The target is the anti-sigma factor NepR domain-containing protein from Hyphomicrobium: MSEQMGGSDIAELVQQMEQSEDDPRHCYALVKQRISEYRQMGQDIPDDLARMERSLMVECLQQSQGR

The starting binder is an antibody Fv: VH: QVQLVQSGAEVKKPGASVKVSCKASGYTFILYAMHWVRQAPGQGLEWMGRIVPIVGDTKYAPRLQDRVTMTRDTSTSTVYMELSSLRSEDTAVYYCARLRAGRGSSYWGQGTTVTVSS VL: DVVMTQSPLSLPVTLGQPASISCKSSQSLLDSSGNTYLHWFQQRPGQSPRRLIYKVSNRDSGVPDRFSGSGSGTDFTLKISRVEAEDVGVYYCMQKLQLPLTFGQGTRLEIK

The two are predicted to dock like this:
């Protein structure tokens, strides 16, 4: 059941992120919020969502280093 | 720096299919939807569809839904657009584009000319 | 589908003079969060399109301040305060509120 939510959730989340300001910290916060929702429901974090979180964390670090 | 590099020009006969590639670099490929937009000679821009690379989810323009397929290869950071049952009115320049609603993040490929003639 | 209508479709302008392009949408482009998803693109001859303005009035990096956007709801305007030779090209408005994404027909700006 939890894995059925992963792909559709992530596509919807990407659509939300497409409308964000170009600020990876805001995009990262959206992903973190979604992960929190899975934890509140007692569900495992989908692998694709965890990968998205790690990718955004790297993006945030690269932008801060690139100024 | 962000670059979207597309495959080369194609000449096709009516009824054939074409598959155009778009290789992305300079950003985290899986995080951003990739859009396809085409432009017939002397005409405006027409949105064809988009793919979400992390999961491969697609949405297509209703006019093209029966003939267009978009795929991606995350290992090469490449998206593909395939258009089947080609007609002369499909003659156009095909662009891949990273389109965002916000600041500083819209990038376009160089375009791929597809010519459909008998 | 959201229909985007531009006027004029052809805009000859004398160098140094202002230019104004109208874009009207068939429905409001305002979302529940207060953002209005109307963007402006420029396509110079022989080039790919380039975004100039996002969310009605925000200039992208590297876009000269002679370009400005305004409007709300369904009525939007792109203005160029003093047209320069490099501004020749076709200008498109686009909505990104909902799929399918839709563009205006384009306004061809030419120097008289």
């Amino acid at each position: 059941m939890s894995e059925q939510m992963g792909g559709s959730d992530i596509a919807e989340l990407v659509q939300q992120m497409e409308q964000s300001e170009d600020d990876p910290r805001h995009c990262y916060a959206l992903v973190k919020q979604r992960i929190s929702e899975y934890r509140q429901m007692g569900q495992d974090i989908p692998d694709d969502l965890a990968r998205m979180e790690r990718s955004l964390m790297v993006e945030c670090l690269q932008q801060s280093q690139g100024r | 720096q962000v670059q979207l590099v597309q495959s080369g020009a194609e000449v096709k006969k009516p009824g054939a299919s074409v598959k155009v590639s778009c290789k992305a670099s300079g950003y985290t490929f899986i995080l951003y939807a990739m859009h396809w937009v085409r432009q017939a000679p002397g005409q405006g821009l027409e949105w064809m569809g988009r793919i979400v690379p992390i999961v491969g989810d697609t949405k297509y323009a209703p006019r093209l839904q029966d003939r267009v397929t978009m795929t991606r290869d995350t290992s090469t950071s490449t998206v593909y657009m395939e258009l089947s049952s080609l007609r002369s009115e499909d003659t156009a320049v095909y662009y891949c584009a990273r389109l965002r609603a916000g600041r500083g993040s819209s990038y376009w490929g160089q375009g791929t000319t597809v010519t459909v003639s008998s | 589908d959201v229909v985007m209508t531009q006027s004029p479709l052809s805009l000859p302008v004398t160098l140094g003079q202002p230019a104004s392009i109208s874009c009207k949408s068939s429905q409001s482009l305002l979302d529940s969060s207060g953002n209005t998803y109307l963007h402006w693109f420029q396509q110079r001859p022989g080039q790919s399109p380039r975004r100039l303005i996002y969310k009605v009035s925000n200039r992208d990096s590297g876009v000269p301040d002679r370009f400005s956007g305004s409007g709300s709801g369904t009525d939007f305007t792109l203005k160029i305060s003093r047209v320069e030779a490099e501004d020749v090209g076709v200008y498109y408005c686009m909505q990104k509120l909902q799929l399918p994404l839709t563009f205006g027909q384009g306004t061809r700006l030419e120097i008289k």

The site comprises helical target residues from Gly7 to Gln19 and from Asp48 to Glu59, together with Cys27 and the loop Ser20–Asp22. It combines acidic side chains with nonpolar ones such as Val14, Met52 and Leu56. Binder residues are marked HC (heavy chain) or LC (light chain), and unmarked residues belong to the target. Numbering is sequential along each chain. All structures and outcomes here are predictions from a structural model, plausible but untested by experiment. Each design modifies the best one so far, the incumbent.

The first design, HC T28S, removes a methyl group from a CDR-H1 threonine that hydrogen-bonds to Glu59. It comes out level with the starting Fv in the prediction and is not kept. The serine only grazes Ser55 and Glu59, which suggests that the original hydrogen bond contributes little.

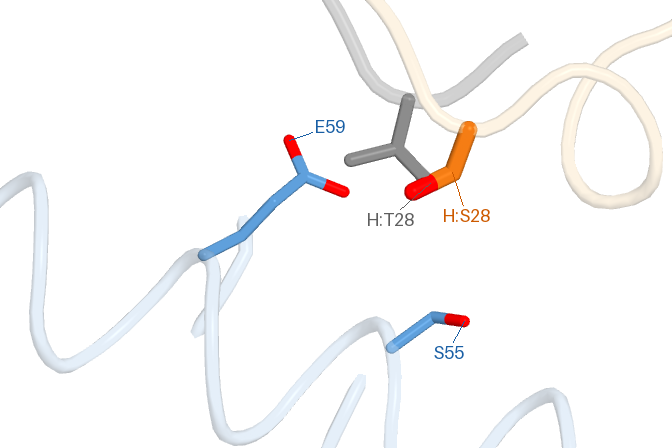
HC T28S beside Ser55 and Glu59, with the old side chain in gray, the new one in orange and target residues in blue. Dashes in these pictures mark polar contacts in a single prediction; the description keeps to bonds found in a majority of the models.

HC R50K/LC Y37W replaces a CDR-H2 arginine that has no stable target contact and a CDR-L1 tyrosine that brushes Gln19. The prediction is essentially unchanged, so the starting Fv remains the incumbent. The tryptophan lies against Gln19, while the lysine just reaches Gln15 and Glu18. In this pairing, the larger ring brings no evident benefit.

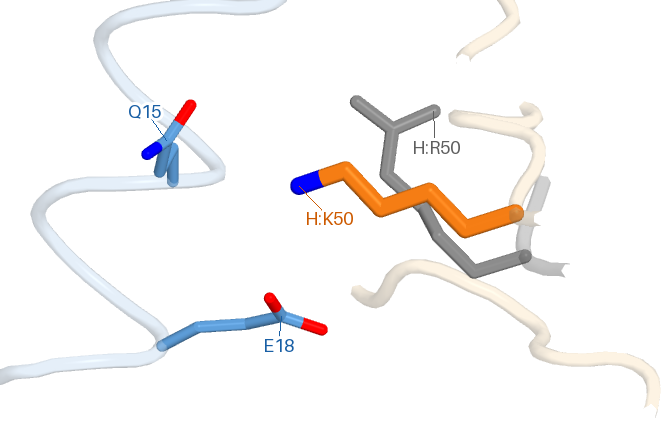
HC R50K with target residues Gln15 and Glu18.

HC A101S/LC K96Y alters two neighbors of Gln19: the CDR-H3 alanine rests against it, and the CDR-L3 lysine bonds to it through the binder's backbone. This design comes out ahead in the prediction and becomes the incumbent. Both Gln19 contacts persist. HC Ser101 adds a backbone-to-backbone hydrogen bond with Glu18, LC Tyr96 lies against Glu18 and hydrogen-bonds to it, and HC His35 bonds to it too. Fuller engagement of this glutamate probably explains the gain, although neither change is tested alone.

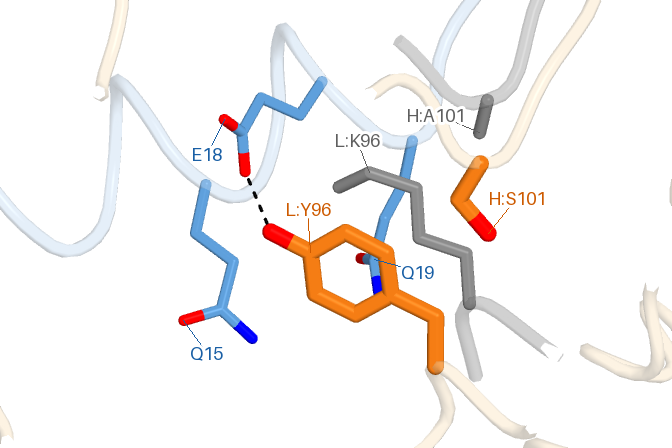
LC K96Y and HC A101S with Gln15, Glu18 and Gln19.

In CDR-H1, HC T28R/L31V changes the threonine bonded to Glu59 and a leucine that sits against Met52, Ser55, Leu56 and Glu59. The prediction puts the pair behind the incumbent. The arginine reaches Val58 and bonds to the backbone of Ser55, but the valine retains only Leu56. A shorter, beta-branched side chain probably cannot span the helical surface that leucine covers, though the arginine may share the responsibility.

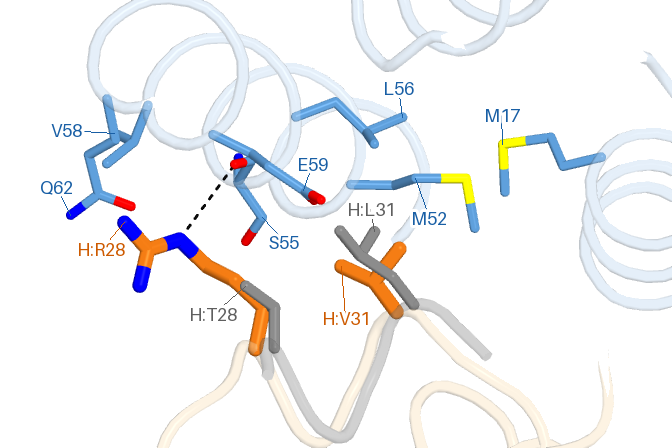
HC L31V and HC T28R with target residues including Met52, Ser55, Leu56, Val58 and Glu59.

HC G104A adds a methyl group to a CDR-H3 glycine in slight contact with Asp22. The design finishes about even with the incumbent and is set aside. The alanine meets Asp22, the backbones of HC Ala104 and HC Arg103 hydrogen-bond to that residue, and HC Arg100 forms a salt bridge with it. The contacts do not explain why these additions yield no predicted gain.

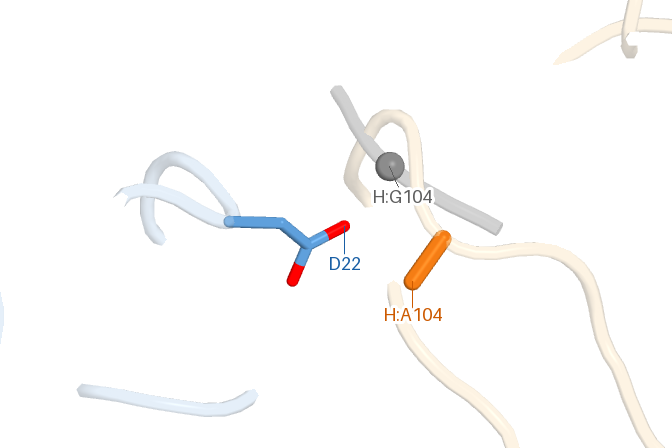
HC G104A next to Asp22.

LC Y37N substitutes a small amide for the CDR-L1 ring, which in the incumbent rests on Gln19. It comes out neither ahead nor behind, and the tyrosine stays. The asparagine makes no lasting target contact, while LC Tyr96 settles against Gln19 and HC His35 against Glu18. The ring seems dispensable in this background, perhaps because its neighbors compensate.

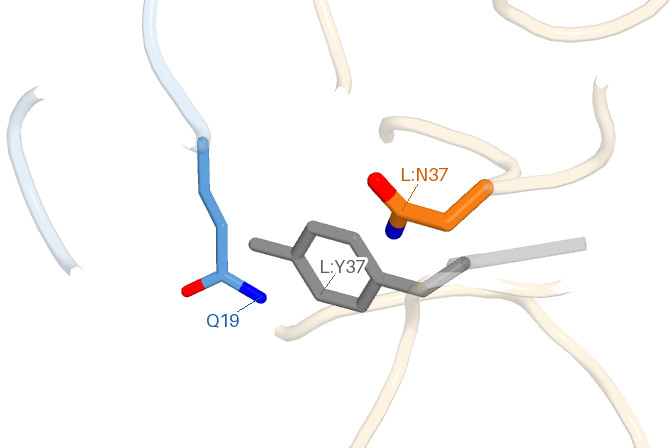
LC Y37N with target residue Gln19.

HC R100K/LC Y96K places lysine at two positions. The CDR-H3 arginine hydrogen-bonds to the backbones of Met17 and Ser20 and touches Glu18 and Asp22. The tyrosine, here returned to the starting residue, bonds to Glu18 and Gln19. In the prediction this design moves ahead, and both changes are carried forward. HC Lys100 forms a salt bridge with Asp22, and LC Lys96 forms one with Glu18 while hydrogen-bonding to Gln19. HC Ser101 also gains a bond to Gln19. Pairing each acid with a positive charge is the likely advantage. LC Lys96 lacks this bridge in the starting Fv, so its role appears to depend on the surrounding CDR-H3 residues.

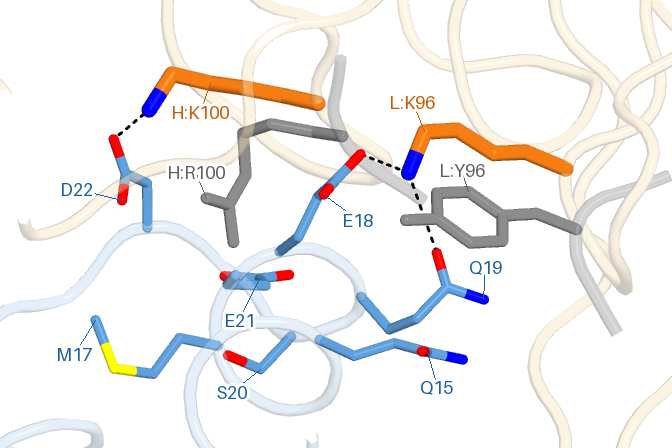
HC R100K and LC Y96K with Gln15 and the stretch from Met17 to Asp22.

HC R103K/LC Y37L exchanges a CDR-H3 arginine that skims Asp22 and the tyrosine lying on Gln19. The result falls behind the incumbent in the prediction. The lysine makes fuller contact with Asp22, but the leucine scarcely reaches Gln19. Hydrogen bonds from HC His35 to Glu18 and from HC Ser101 to Gln19 disappear, despite a new backbone bond from HC Ala33 to Glu18. Disturbance of this polar network is a plausible cause, which cannot be assigned to either change.

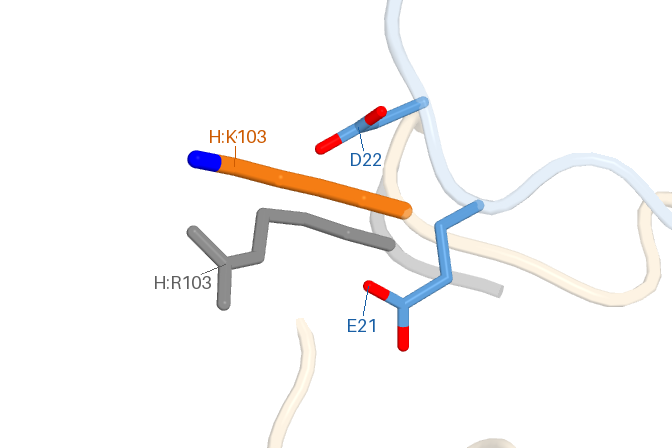
HC R103K beside Glu21 and Asp22.

HC S106A removes the hydroxyl from a CDR-H3 serine with no persistent target contact. It comes out behind in the prediction. The alanine likewise stays clear of the target, yet HC Lys100 shifts its packing from Asp22 to Glu18, and HC Ser101 and LC Lys96 lose hydrogen bonding to Gln19. The serine may act indirectly, by supporting the shape of the loop.

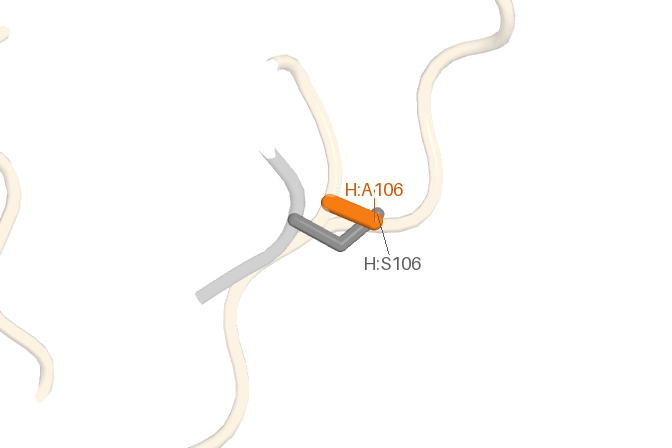
HC S106A, with no target residue near enough to be drawn.

HC Y32H puts a smaller ring in place of the CDR-H1 tyrosine that hydrogen-bonds to Glu59. The incumbent stays ahead of this design. Histidine makes only glancing contact with Glu18 and Glu59, and the bonds from HC His35 to Glu18 and from the LC Lys96 side chain to Gln19 are lost. The cost may lie as much in this wider loosening as in the shorter reach toward Glu59.

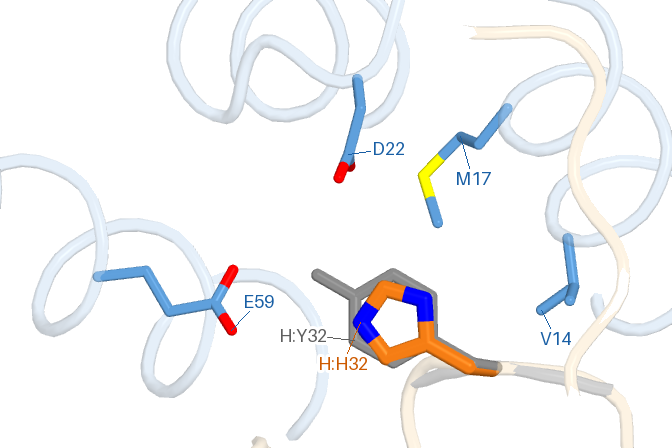
HC Y32H among Val14, Met17, Asp22 and Glu59.

HC L31F/LC L97T changes the CDR-H1 leucine seated on Met52, Ser55 and Leu56, along with a CDR-L3 leucine at the fringe of Gln19. This design comes out far behind in the prediction. The model cannot place the binder reliably, so no new contacts can be described. A rigid phenyl ring may fit poorly against the helix, but an effect of the threonine cannot be excluded.

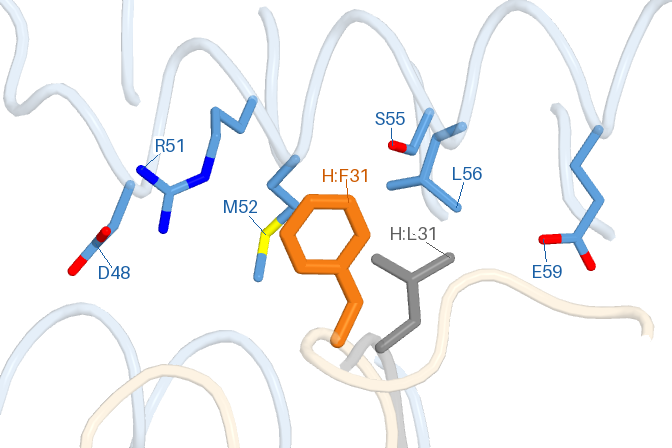
HC L31F with Asp48, Arg51, Met52, Ser55, Leu56 and Glu59.

LC K55N neutralizes a CDR-L2 lysine that forms a salt bridge with Glu21 in the starting Fv but only brushes it in the incumbent. The prediction places the design behind. Asparagine has no stable contact with the target, and the LC Lys96 side chain loses its bond to Gln19. A positive charge near the acidic loop may be useful even without a close pairing.

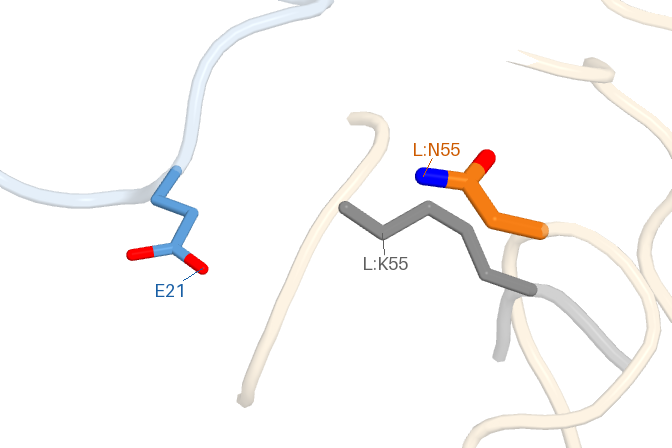
LC K55N with target residue Glu21.

HC A33L/HC I54V/LC L99E spans three loops. The CDR-H1 alanine hardly reaches Val14 and Glu18, the CDR-H2 isoleucine lies against Asp48 and Met52, and the CDR-L3 leucine has no regular target partner. The combination comes out ahead in the prediction and becomes the incumbent. HC Leu33 fits against Val14, Gln15 and Glu18, HC Val54 keeps the isoleucine's partners, and LC Glu99 lightly touches Gln15. HC Ile30 also gains Met52 and HC Leu31 gains Met17, although HC Tyr32 gives up its bond to Glu59. Better nonpolar packing is a reasonable explanation, but the three contributions are not separated.

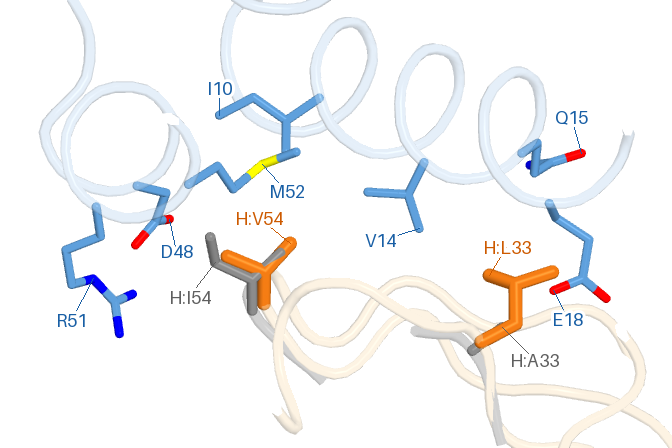
HC I54V and HC A33L with target residues including Val14, Gln15, Glu18, Asp48 and Met52.

HC G104N introduces an amide at the CDR-H3 glycine that grazes Asp22. The prediction puts it ahead, and the change is kept. The asparagine itself has no sustained target contact, while HC Tyr32 now rests against Asp22 and HC Leu31 leaves Ser55. These contacts do not readily explain the gain. Asparagine adopts glycine-like backbone angles more easily than alanine, so an effect on loop shape is possible, though the neutral alanine change is made in a different background.

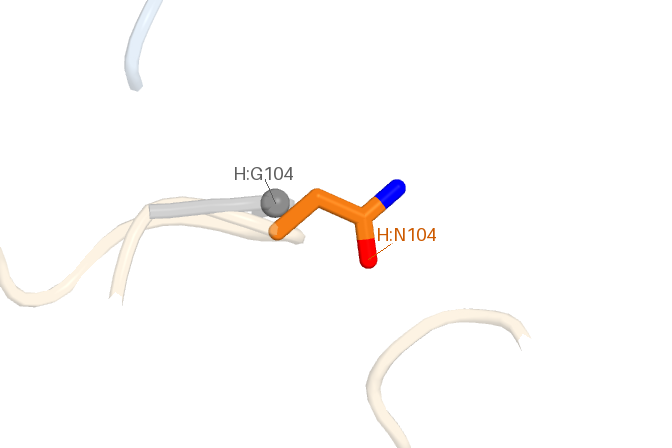
HC G104N, with no target residue close enough to show.

HC Y32R/S101G replaces the tyrosine, now touching and hydrogen-bonded to Asp22, and the serine that bonds to Gln19 and the backbone of Glu18. The design lands far behind the incumbent in the prediction. The arginine forms salt bridges with Asp22 and Glu59, but the glycine keeps only a faint contact with Glu18. HC Arg98 loses its bridge to Asp22, HC Ile30 leaves Met52, and HC Leu31 leaves Met17. The new charge pairs apparently cannot offset the lost bonds and packing, and either change could be responsible.

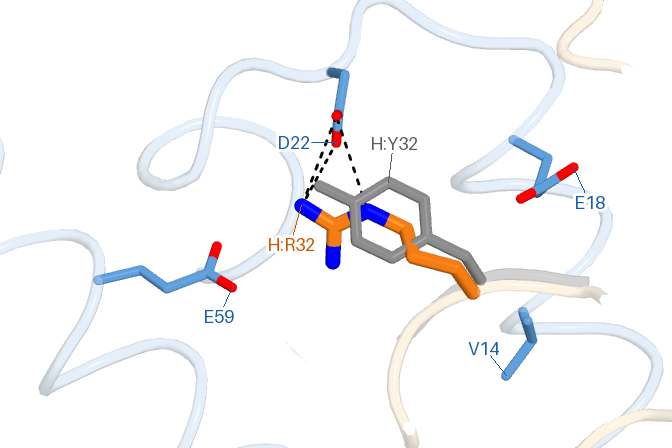
HC Y32R among Val14, Glu18, Asp22 and Glu59.

The best design overall carries HC A33L/I54V/R100K/A101S/G104N and LC L99E. It comes out far ahead of the starting Fv in the prediction, with a confidently modelled interface.

Its sequence is: VH: QVQLVQSGAEVKKPGASVKVSCKASGYTFILYLMHWVRQAPGQGLEWMGRIVPVVGDTKYAPRLQDRVTMTRDTSTSTVYMELSSLRSEDTAVYYCARLKSGRNSSYWGQGTTVTVSS VL: DVVMTQSPLSLPVTLGQPASISCKSSQSLLDSSGNTYLHWFQQRPGQSPRRLIYKVSNRDSGVPDRFSGSGSGTDFTLKISRVEAEDVGVYYCMQKLQEPLTFGQGTRLEIK

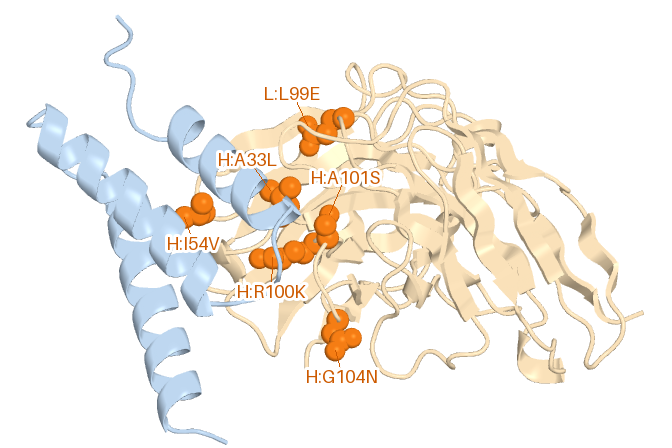
The final complex, with the target in pale blue, the binder in pale orange and side chains that differ from the start as orange spheres.

Against this target, the predictions favor positive charges and hydrogen-bonding groups around the stretch from Glu18 to Asp22. LC Lys96 and HC His35 engage Glu18, HC Ser101 bonds to Glu18 and Gln19, LC Lys55 pairs with Glu21, and HC Arg98, HC Lys100 and HC Tyr32 meet Asp22. On the helices they favor aliphatic side chains: HC Leu31 against Met17, Met52 and Leu56, HC Leu33 against Val14, and valines at HC 52, 54 and 55 across Ile10, Ala11, Asp48 and Met52. Asparagine at HC 104 and serine at HC 106 are preferred despite lacking stable target contacts, whereas HC 28 tolerates serine and LC 37 tolerates asparagine in the backgrounds tried.

The changes to avoid, on the evidence of single substitutions, are HC Y32H, HC S106A and LC K55N. Designs with valine or phenylalanine at HC 31, with HC R103K/LC Y37L or with HC Y32R/S101G also fall behind, though these results come from paired changes. Added contacts alone are not enough, and the predictions tend to favor designs that preserve both the nonpolar packing on the helices and the polar network at Glu18 and Gln19.